Nanobody design against a Leptospiraceae DUF1330 protein

A phenylalanine, projecting from a helix next to a strand, was the landmark of this site on the DUF1330 domain-containing protein from a Leptospiraceae bacterium. The binder was a nanobody. All structures and binding outcomes here were computed, and none was measured.

Target sequence: MFMLYILVKLRIHADRLSEFEEYEERALSILRKHGGNLLYRLRPAREARTNNAHGFLDAEQNTEMITEIHLLHFPDYDSFQRYGQCPEKERLQAERDLIIAHTDIQLCNALQRPPF

Starting nanobody: QVQLVESGGGLVQAGGSLRLACIASGRTSSLKDMAWFRQAPGKEREFVAAINLKSGNTYYGESVKGRFTISRDNAKNTVYLQMNRLKPEDTAVYFCAAQNMDFTSFSDELVYFFWGQGTQVTVSS

The two are predicted to dock like this:
């Protein structure tokens, strides 16, 4: 009945980023098959800094995890439900568990905004 | 797919206790959370309790906190709801629900993808 937005916060093992990229391509294919879209793929700017003025250069290089924030979209509740119920996601779960250490997912309401 | 079957509902006197069970079958290895919701006639569905199947962490709606306990038996793919000190306002159809993603909004019915048919609980005064 209405558009759905999904905020995903991922903690990815830093030494598995190339594996994550391959996994993500297949995960996105499943998402699109059920009407979902990845609107934004983001990393927090602080984790990307290597020479900040506060002298924590080596602390960033010692990070075992990379944070990504994804905004997903579904056109309606039924598409979201079909995606949640789909068995193809289960086939990727074991691989996902080796690559992604933590996931937090939040269903969000869109607030009214001016058009661009 | 995943099928959920509730049992243990019935008629109980106010102040009494009842234990609901929800047995999951099918592709249960991917399930992350299971929850109980309830719906009284003419009212919207209300979150009752949830449990994370791996960690065992539990969460409760304010109206049942301290009176209800959710628990799991992973070997039997079963989640229980122990309901103590029941009140007439606990009268409702109780639904078991499950989801296979890591949603932090565990009290939102919209994030649950698998639902049981419900079991009636009636608390007489």
């Amino acid at each position: 009945m209405f558009m759905l937005y999904i905020l995903v916060k991922l903690r990815i093992h830093a030494d598995r980023l190339s594996e994550f990229e391959e996994y993500e391509e297949r995960a996105l294919s499943i998402l699109r098959k059920h009407g979902g879209n990845l609107l934004y793929r983001l990393r927090p700017a602080r984790e990307a800094r290597t020479n900040n003025a506060h002298g924590f250069l080596d602390a960033e290089q010692n990070t075992e995890m990379i944070t990504e924030i994804h905004l997903l979209h579904f056109p309606d509740y039924d598409s979201f439900q079909r995606y949640g119920q789909c068995p193809e996601k289960e086939r990727l779960q074991a691989e996902r568990d080796l690559i992604i250490a933590h996931t937090d997912i939040q269903l969000c309401n869109a607030l009214q905004r001016p058009p661009f | 797919q995943v099928q959920l079957v509730e049992s243990g509902g019935g008629l109980v006197q106010a102040g009494g206790s009842l234990r609901l069970a929800c047995i999951a079958s099918g592709r249960t290895s991917s399930l992350k959370d299971m929850a109980w919701f309830r719906q009284a006639p003419g009212k919207e569905r209300e979150f009752v309790a949830a449990i994370n199947l791996k960690s065992g962490n539990t969460y409760y709606g304010e109206s049942v906190k301290g009176r209800f306990t959710i628990s799991r038996d992973n070997a039997k793919n079963t989640v229980y709801l122990q309901m103590n000190r029941l009140k007439p306002e606990d009268t409702a159809v109780y639904f078991c629900a499950a989801q296979n993603m890591d949603f932090t909004s565990f009290s939102d019915e919209l994030v649950y993808f698998f639902w049981g048919q419900g079991t009636q609980v009636t608390v007489s005064s």

Numbering runs sequentially along each chain rather than following an antibody scheme. The phenylalanine was the target's Phe80, and the nanobody reached it mainly through CDR3. Binder residues 101 to 104 ran along the target strand from Thr103 to Gln106, pairing backbones at Ile105. Binder residues 110 to 114 covered the target's Leu107 and its helix from Tyr77 to Gln85. Each design below was made from, and compared with, the best design so far.

1. Isoleucine in place of Asn100 and glycine in place of Asp102, both in CDR3, gave a poorer predicted binder. Isoleucine rested against the target's Gly84 but could not reproduce asparagine's hydrogen bond to that backbone. Glycine gave up packing on the target's Thr103 and pairing with Ile105, perhaps because its flexibility loosened the loop.

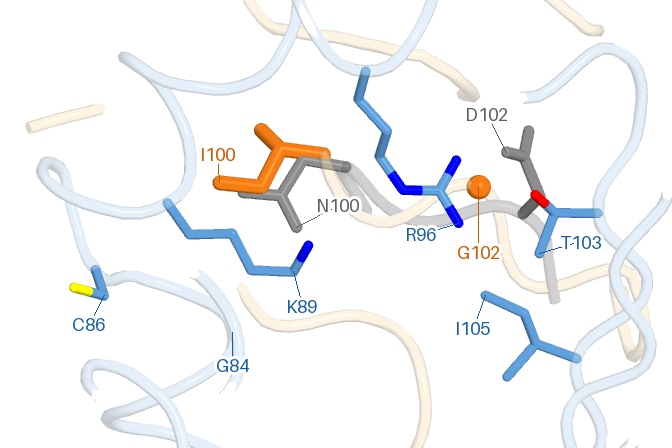
Isoleucine in place of Asn100 and glycine in place of Asp102 near the target's Gly84, Thr103 and Ile105, with old side chains gray, new ones orange and target residues blue. Dashes in these pictures mark polar contacts in a single prediction; the discussion ignores those that don't recur across predictions.

2. With asparagine in place of Ser30 in CDR1 and histidine in place of Phe113, the design came out behind in the prediction. Asparagine added hydrogen bonds to the target's Glu90, and histidine kept the contacts with Phe80, Gln81, Gly84 and Gln85. The contacts therefore did not explain the result, though a smaller, more polar ring may suit Phe80 less well.

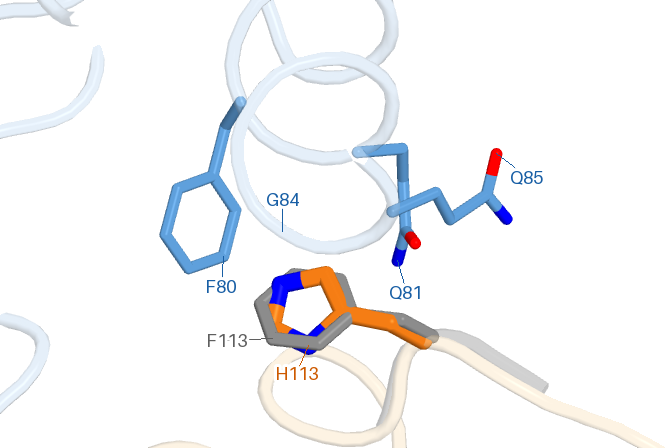
Histidine in place of Phe113, with the target's Phe80, Gln81, Gly84 and Gln85.

3. Glutamate in place of Met101 and histidine in place of Leu110 were predicted to destabilize the complex. Glutamate formed salt bridges with the target's Lys89 and Arg96 but left Tyr83. Histidine gained a hydrogen bond from its backbone to the target's Gln81 but left Leu107. The binder's Asn100 and Tyr112 also lost hydrogen bonds. Exposed salt bridges compete with water and may not have repaid these losses.

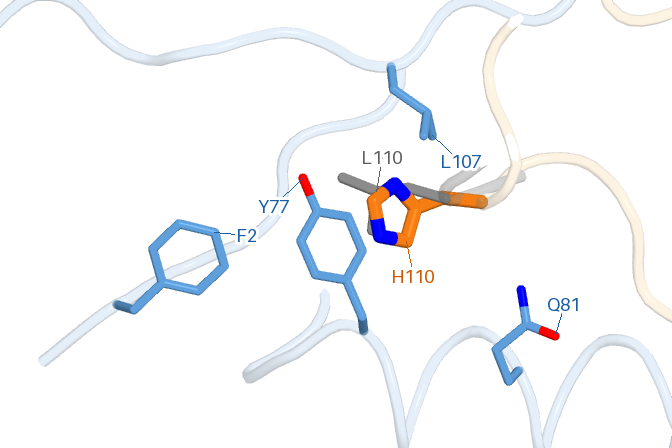
Histidine in place of Leu110, with the target's Tyr77, Gln81 and Leu107.

4. Proline in place of Val111 and isoleucine in place of Phe114 were predicted to impair binding severely. No reliable arrangement of the complex emerged. Valine had lain against the target's Leu107 and phenylalanine against Gln85. Proline's constrained backbone could have distorted the loop, but either replacement might have been responsible.

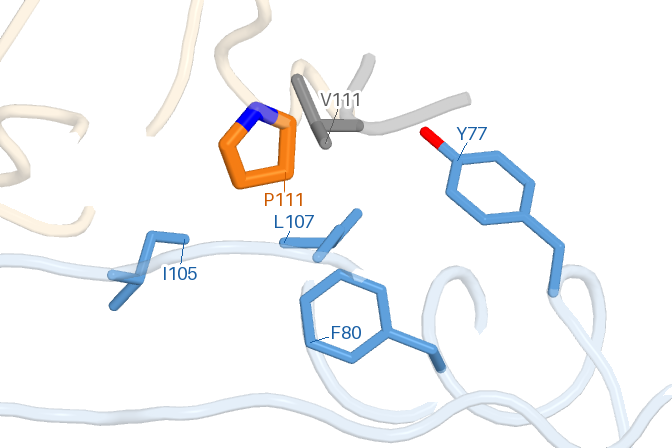
Proline in place of Val111, with the target's Tyr77, Phe80 and Leu107.

5. Tryptophan in place of Met101, with serine in place of Thr104, was expected to hurt. The larger ring kept methionine's contacts with the target's Tyr83 and Ile105 and added Phe80 and Lys89. Serine kept the backbone pairing but lost threonine's packing on the target's Asp104 and its side-chain hydrogen bond to Ile105. The binder's Asn100 also let go of the target's Gly84, so broader contact at one position came with losses nearby.

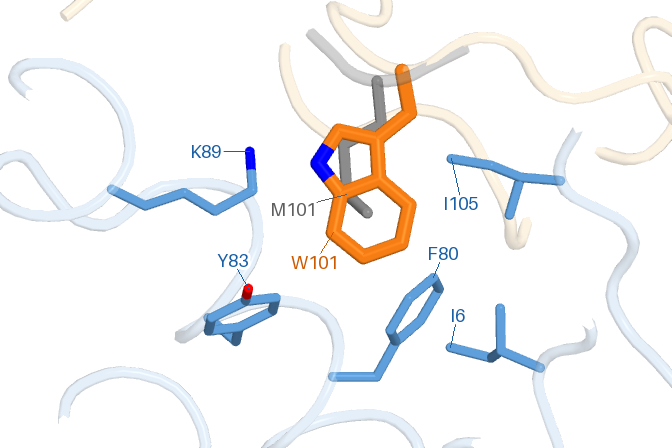
Tryptophan in place of Met101, with the target's Phe80, Tyr83, Lys89 and Ile105.

6. Arginine in place of Met101 and tyrosine in place of Thr104 made a far poorer predicted binder. The complex could not be modelled with confidence. Plausibly, arginine was unwelcome near the target's positively charged Lys89 and Arg96, or tyrosine was too bulky beside the strand.

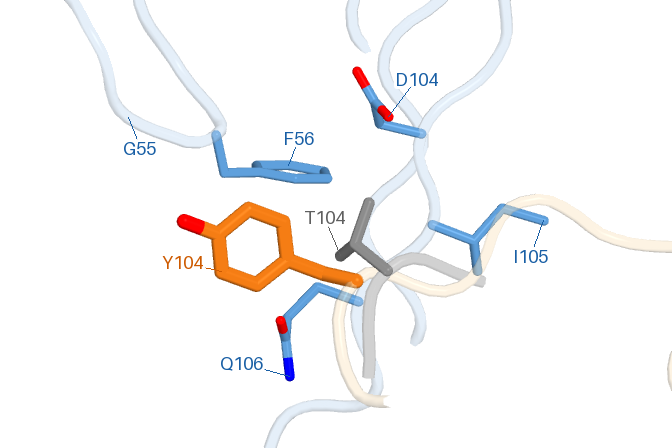
Tyrosine in place of Thr104, with the target's Asp104, Ile105 and Gln106.

7. Threonine in place of Phe103 and phenylalanine in place of Tyr112 came out behind in the prediction. Threonine hydrogen-bonded to the backbone of the target's Ile105, but the old ring's packing on Phe80, Ile105 and Gln106 disappeared, and neighboring contacts shifted. Binder position 112 still held the target's Gln81 through its backbone. The lost aromatic packing seemed the likelier cost.

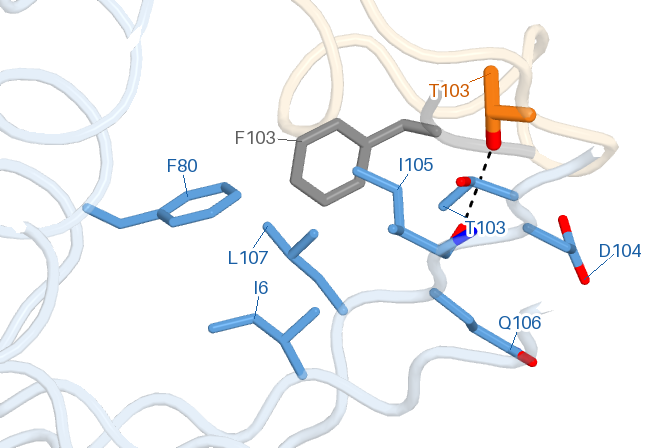
Threonine in place of Phe103, with the target's Phe80, Ile105 and Gln106.

8. Isoleucine in place of Phe103 and arginine in place of Phe113 were predicted to destabilize the complex greatly. No dependable binding geometry was found. Both original rings had touched the target's Phe80, so removing them together probably dismantled the interface's hydrophobic center.

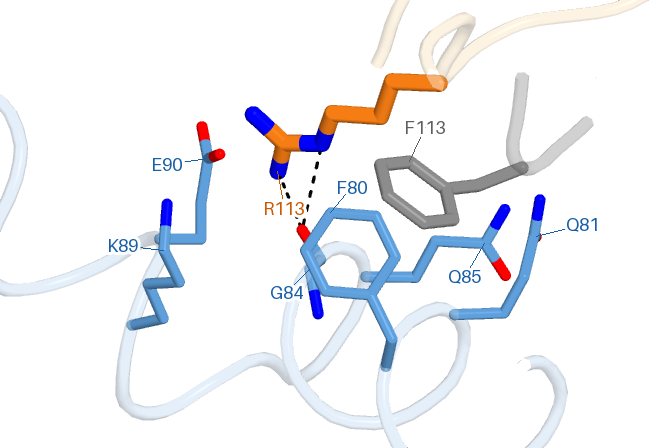
Arginine in place of Phe113, with the target's Phe80, Gln81, Gly84 and Gln85.

9. Glycine in place of Asp102 and tyrosine in place of Phe103 yielded a poorer predicted binder. Tyrosine stayed on the target's Phe80 and Ile105 but lost Gln106. Glycine again failed to pair with the strand, and the binder's Asn100 lost its bond to the target's Gly84. Keeping an aromatic ring was not enough in this combination.

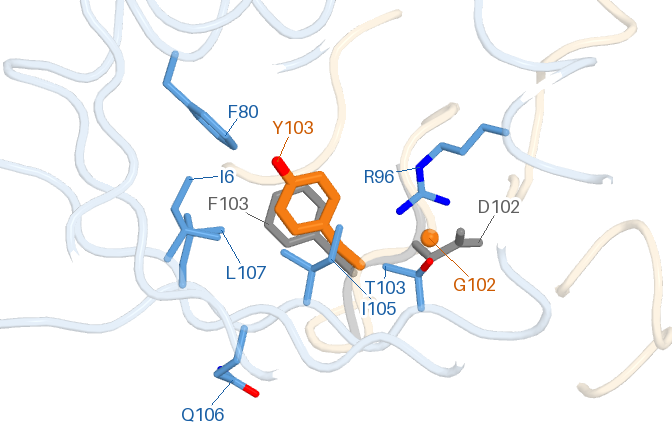
Tyrosine in place of Phe103 and glycine in place of Asp102, with the target's Phe80, Thr103, Ile105 and Gln106.

10. Aspartate in place of Ser105 and arginine in place of Leu110 were predicted to improve binding. Serine had only grazed the target strand, and aspartate made no lasting contact. Arginine preserved leucine's packing on the target's Tyr77 and Leu107 and added a backbone hydrogen bond to Gln81. Histidine had made that bond too but lost Leu107, so arginine's long hydrocarbon stem may have mattered. This became the best design so far, with both replacements carried forward.

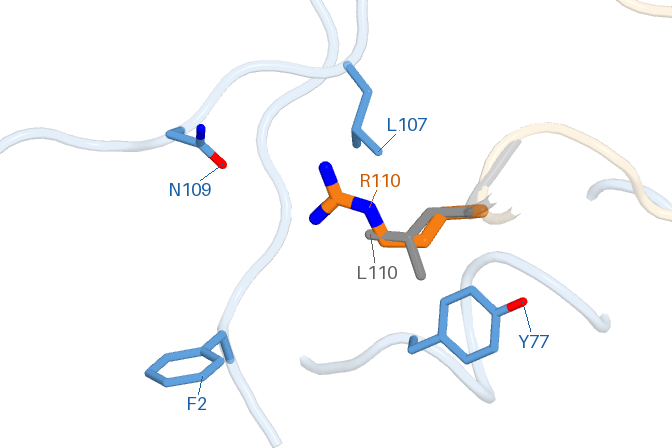
Arginine in place of Leu110, with the target's Tyr77 and Leu107.

11. Phenylalanine in place of Met101 and tyrosine in place of Asp102 were expected to hurt badly. Phenylalanine touched the target's Lys89 instead of Tyr83 and Ile105, while tyrosine merely brushed the strand and lost the backbone pairing. The binder's Asn100 and Phe103 also shed contacts. The adjacent rings apparently could not sit as the original side chains had.

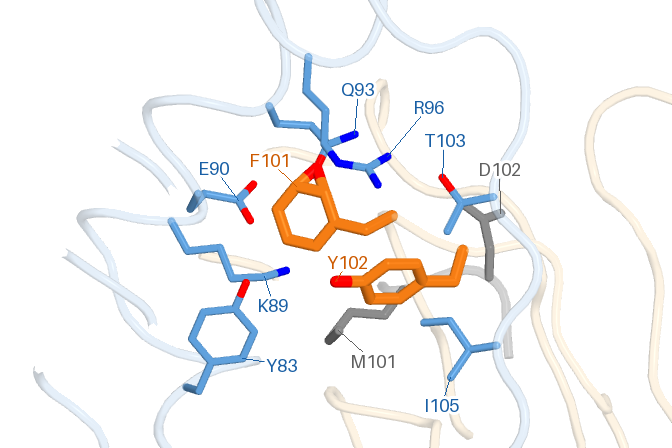
Phenylalanine in place of Met101 and tyrosine in place of Asp102, with the target's Tyr83, Lys89, Thr103 and Ile105.

12. Alanine in place of Asp33 in CDR1 and isoleucine in place of Thr104 came out ahead in the prediction. Isoleucine, branched like threonine, kept the pairing with the target's Ile105 and the packing on Asp104, and also reached Gln106. Binder position 33 had no persistent target contact before or after, so any effect there was presumably indirect. Both replacements were kept in the new best design so far.

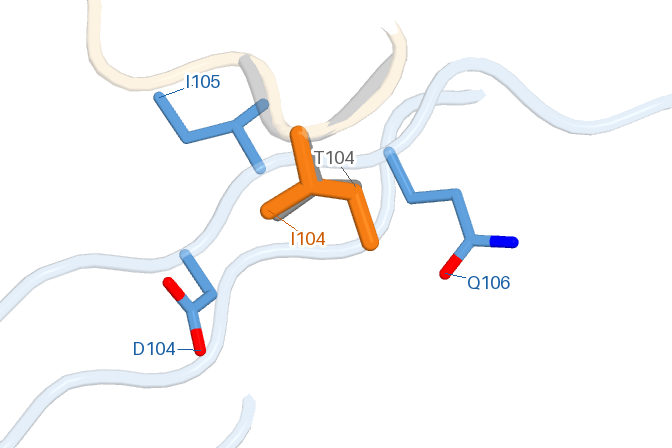
Isoleucine in place of Thr104, with the target's Asp104, Ile105 and Gln106.

13. With tryptophan in place of Val111 and asparagine in place of Phe114, the design fell far behind in the prediction. Tryptophan extended valine's contact with the target's Leu107 to Tyr77 and Phe80, but asparagine scarcely reached Gln85, where the ring had packed. The binder's Gln1, Asn100 and Phe103 lost contacts as well. Crowding at 111 or the missing ring at 114 could have shifted the loop.

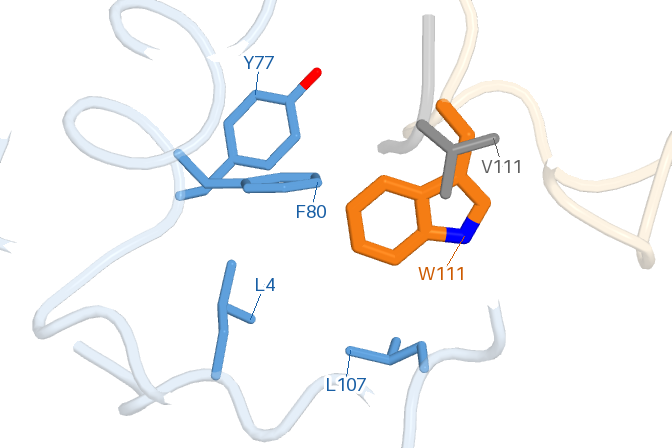
Tryptophan in place of Val111, with the target's Tyr77, Phe80 and Leu107.

14. Phenylalanine in place of Tyr112 and tyrosine in place of Phe113 were predicted to impair binding greatly. Both kept their backbone hydrogen bonds, but the ring at 113 no longer packed on the target's Gln81. The binder's Ser30 and Asn100 lost their bonds to the target's Glu90 and Gly84, respectively. The added hydroxyl may have fitted poorly against the helix, although the hydroxyl removed at 112 could have supported the loop.

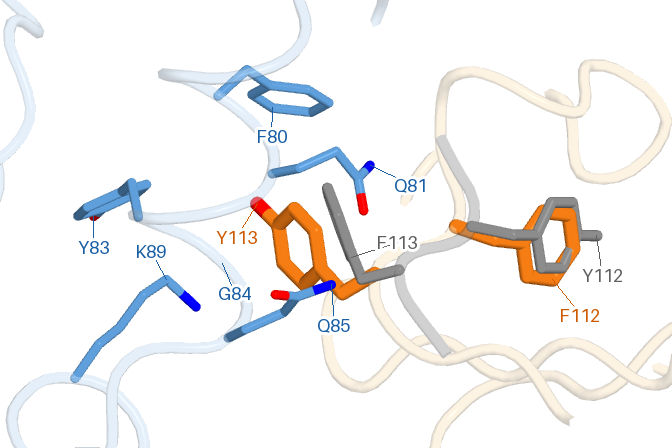
Tyrosine in place of Phe113 and phenylalanine in place of Tyr112, with the target's Phe80, Gln81, Gly84 and Gln85.

15. Threonine in place of Ile104 and serine in place of Asp105 left predicted binding about the same. These reversions traded packing on the target's Gln106 for a hydrogen bond to the Ile105 backbone, and serine stayed clear of the target. This suggested that neither Ile104 nor Asp105 of the binder was essential to the earlier gains. Both nevertheless remained in the best design so far.

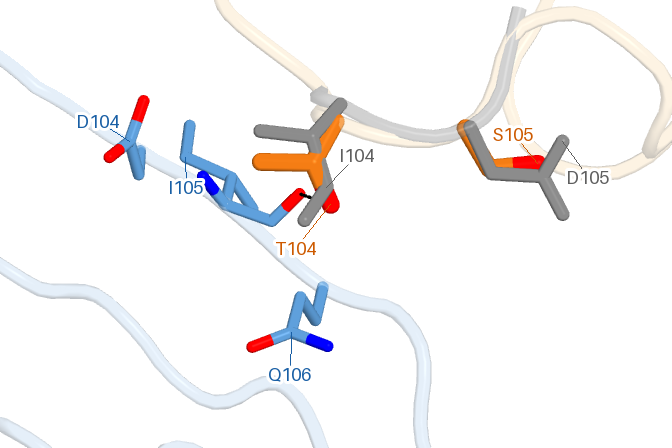
Threonine in place of Ile104 and serine in place of Asp105, with the target's Asp104, Ile105 and Gln106.

16. Arginine in place of Lys54 in CDR2 and arginine in place of Gln99 in CDR3 produced a better predicted binder. Neither position held a steady contact with the target before or after, so the contacts offered no explanation. Loop support or longer-range electrostatics might have contributed. Both replacements joined the best design so far.

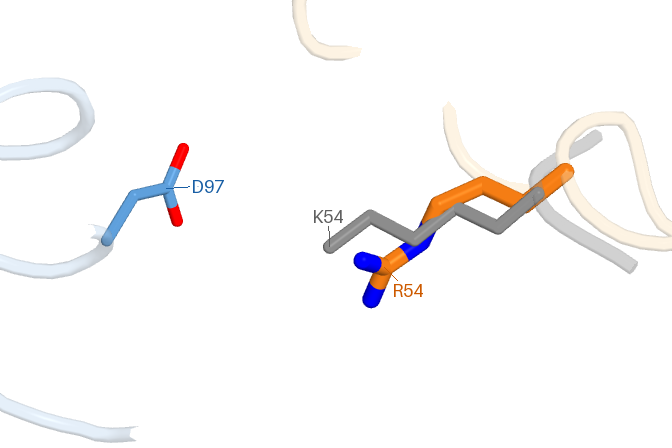
Arginine in place of Lys54, with the target's Asp97.

17. Alanine in place of Phe103 and lysine in place of Arg110 were predicted to destabilize the complex sharply. Lysine reproduced arginine's contacts with the target's Tyr77, Leu107 and Gln81. Alanine touched only the target's Ile105, leaving Phe80 and Gln106. A new salt bridge from the binder's Lys32 to the target's Asp97 did not make up the difference, and the missing ring was the likelier cause.

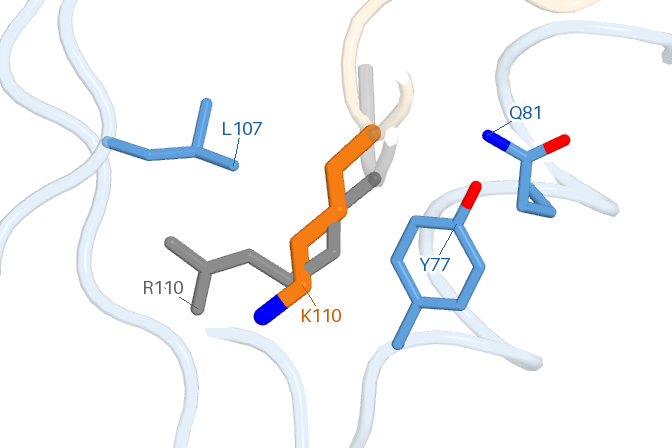
Lysine in place of Arg110, with the target's Tyr77, Gln81 and Leu107.

Design 16 was the best overall, a far better predicted binder than the start, with a confidently modelled interface. It carried the replacements Ala33, Arg54, Arg99, Ile104, Asp105 and Arg110.

Final nanobody: QVQLVESGGGLVQAGGSLRLACIASGRTSSLKAMAWFRQAPGKEREFVAAINLRSGNTYYGESVKGRFTISRDNAKNTVYLQMNRLKPEDTAVYFCAARNMDFIDFSDERVYFFWGQGTQVTVSS

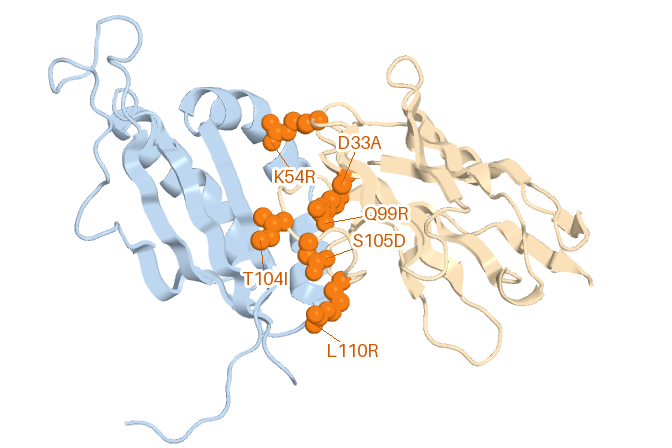
The whole final complex, with the target pale blue, the binder pale orange and side chains that differ from the start as orange spheres.

Because replacements came in pairs, the preferences at single positions remain inferences. The predictions favored phenylalanines at binder positions 103 and 113 against the target's Phe80, and a flexible, nonpolar Met101 against the target's Tyr83 and Ile105. Along the strand, they favored Asp102 and a branched threonine or isoleucine at 104, both pairing backbones with the target's Ile105. On the helix side, they favored Asn100 bonding to the target's Gly84, a long arginine at 110 across Tyr77 and Leu107, and retention of the binder's Val111, Tyr112 and Phe114.

The predictions argued against shrinking or adding polarity to the central rings, glycine at 102, proline at 111, and bulky or charged replacements at 101. Extra contacts were no guarantee of better predicted binding. The designs that came out ahead left the aromatic center and strand pairing intact and changed the residues around them.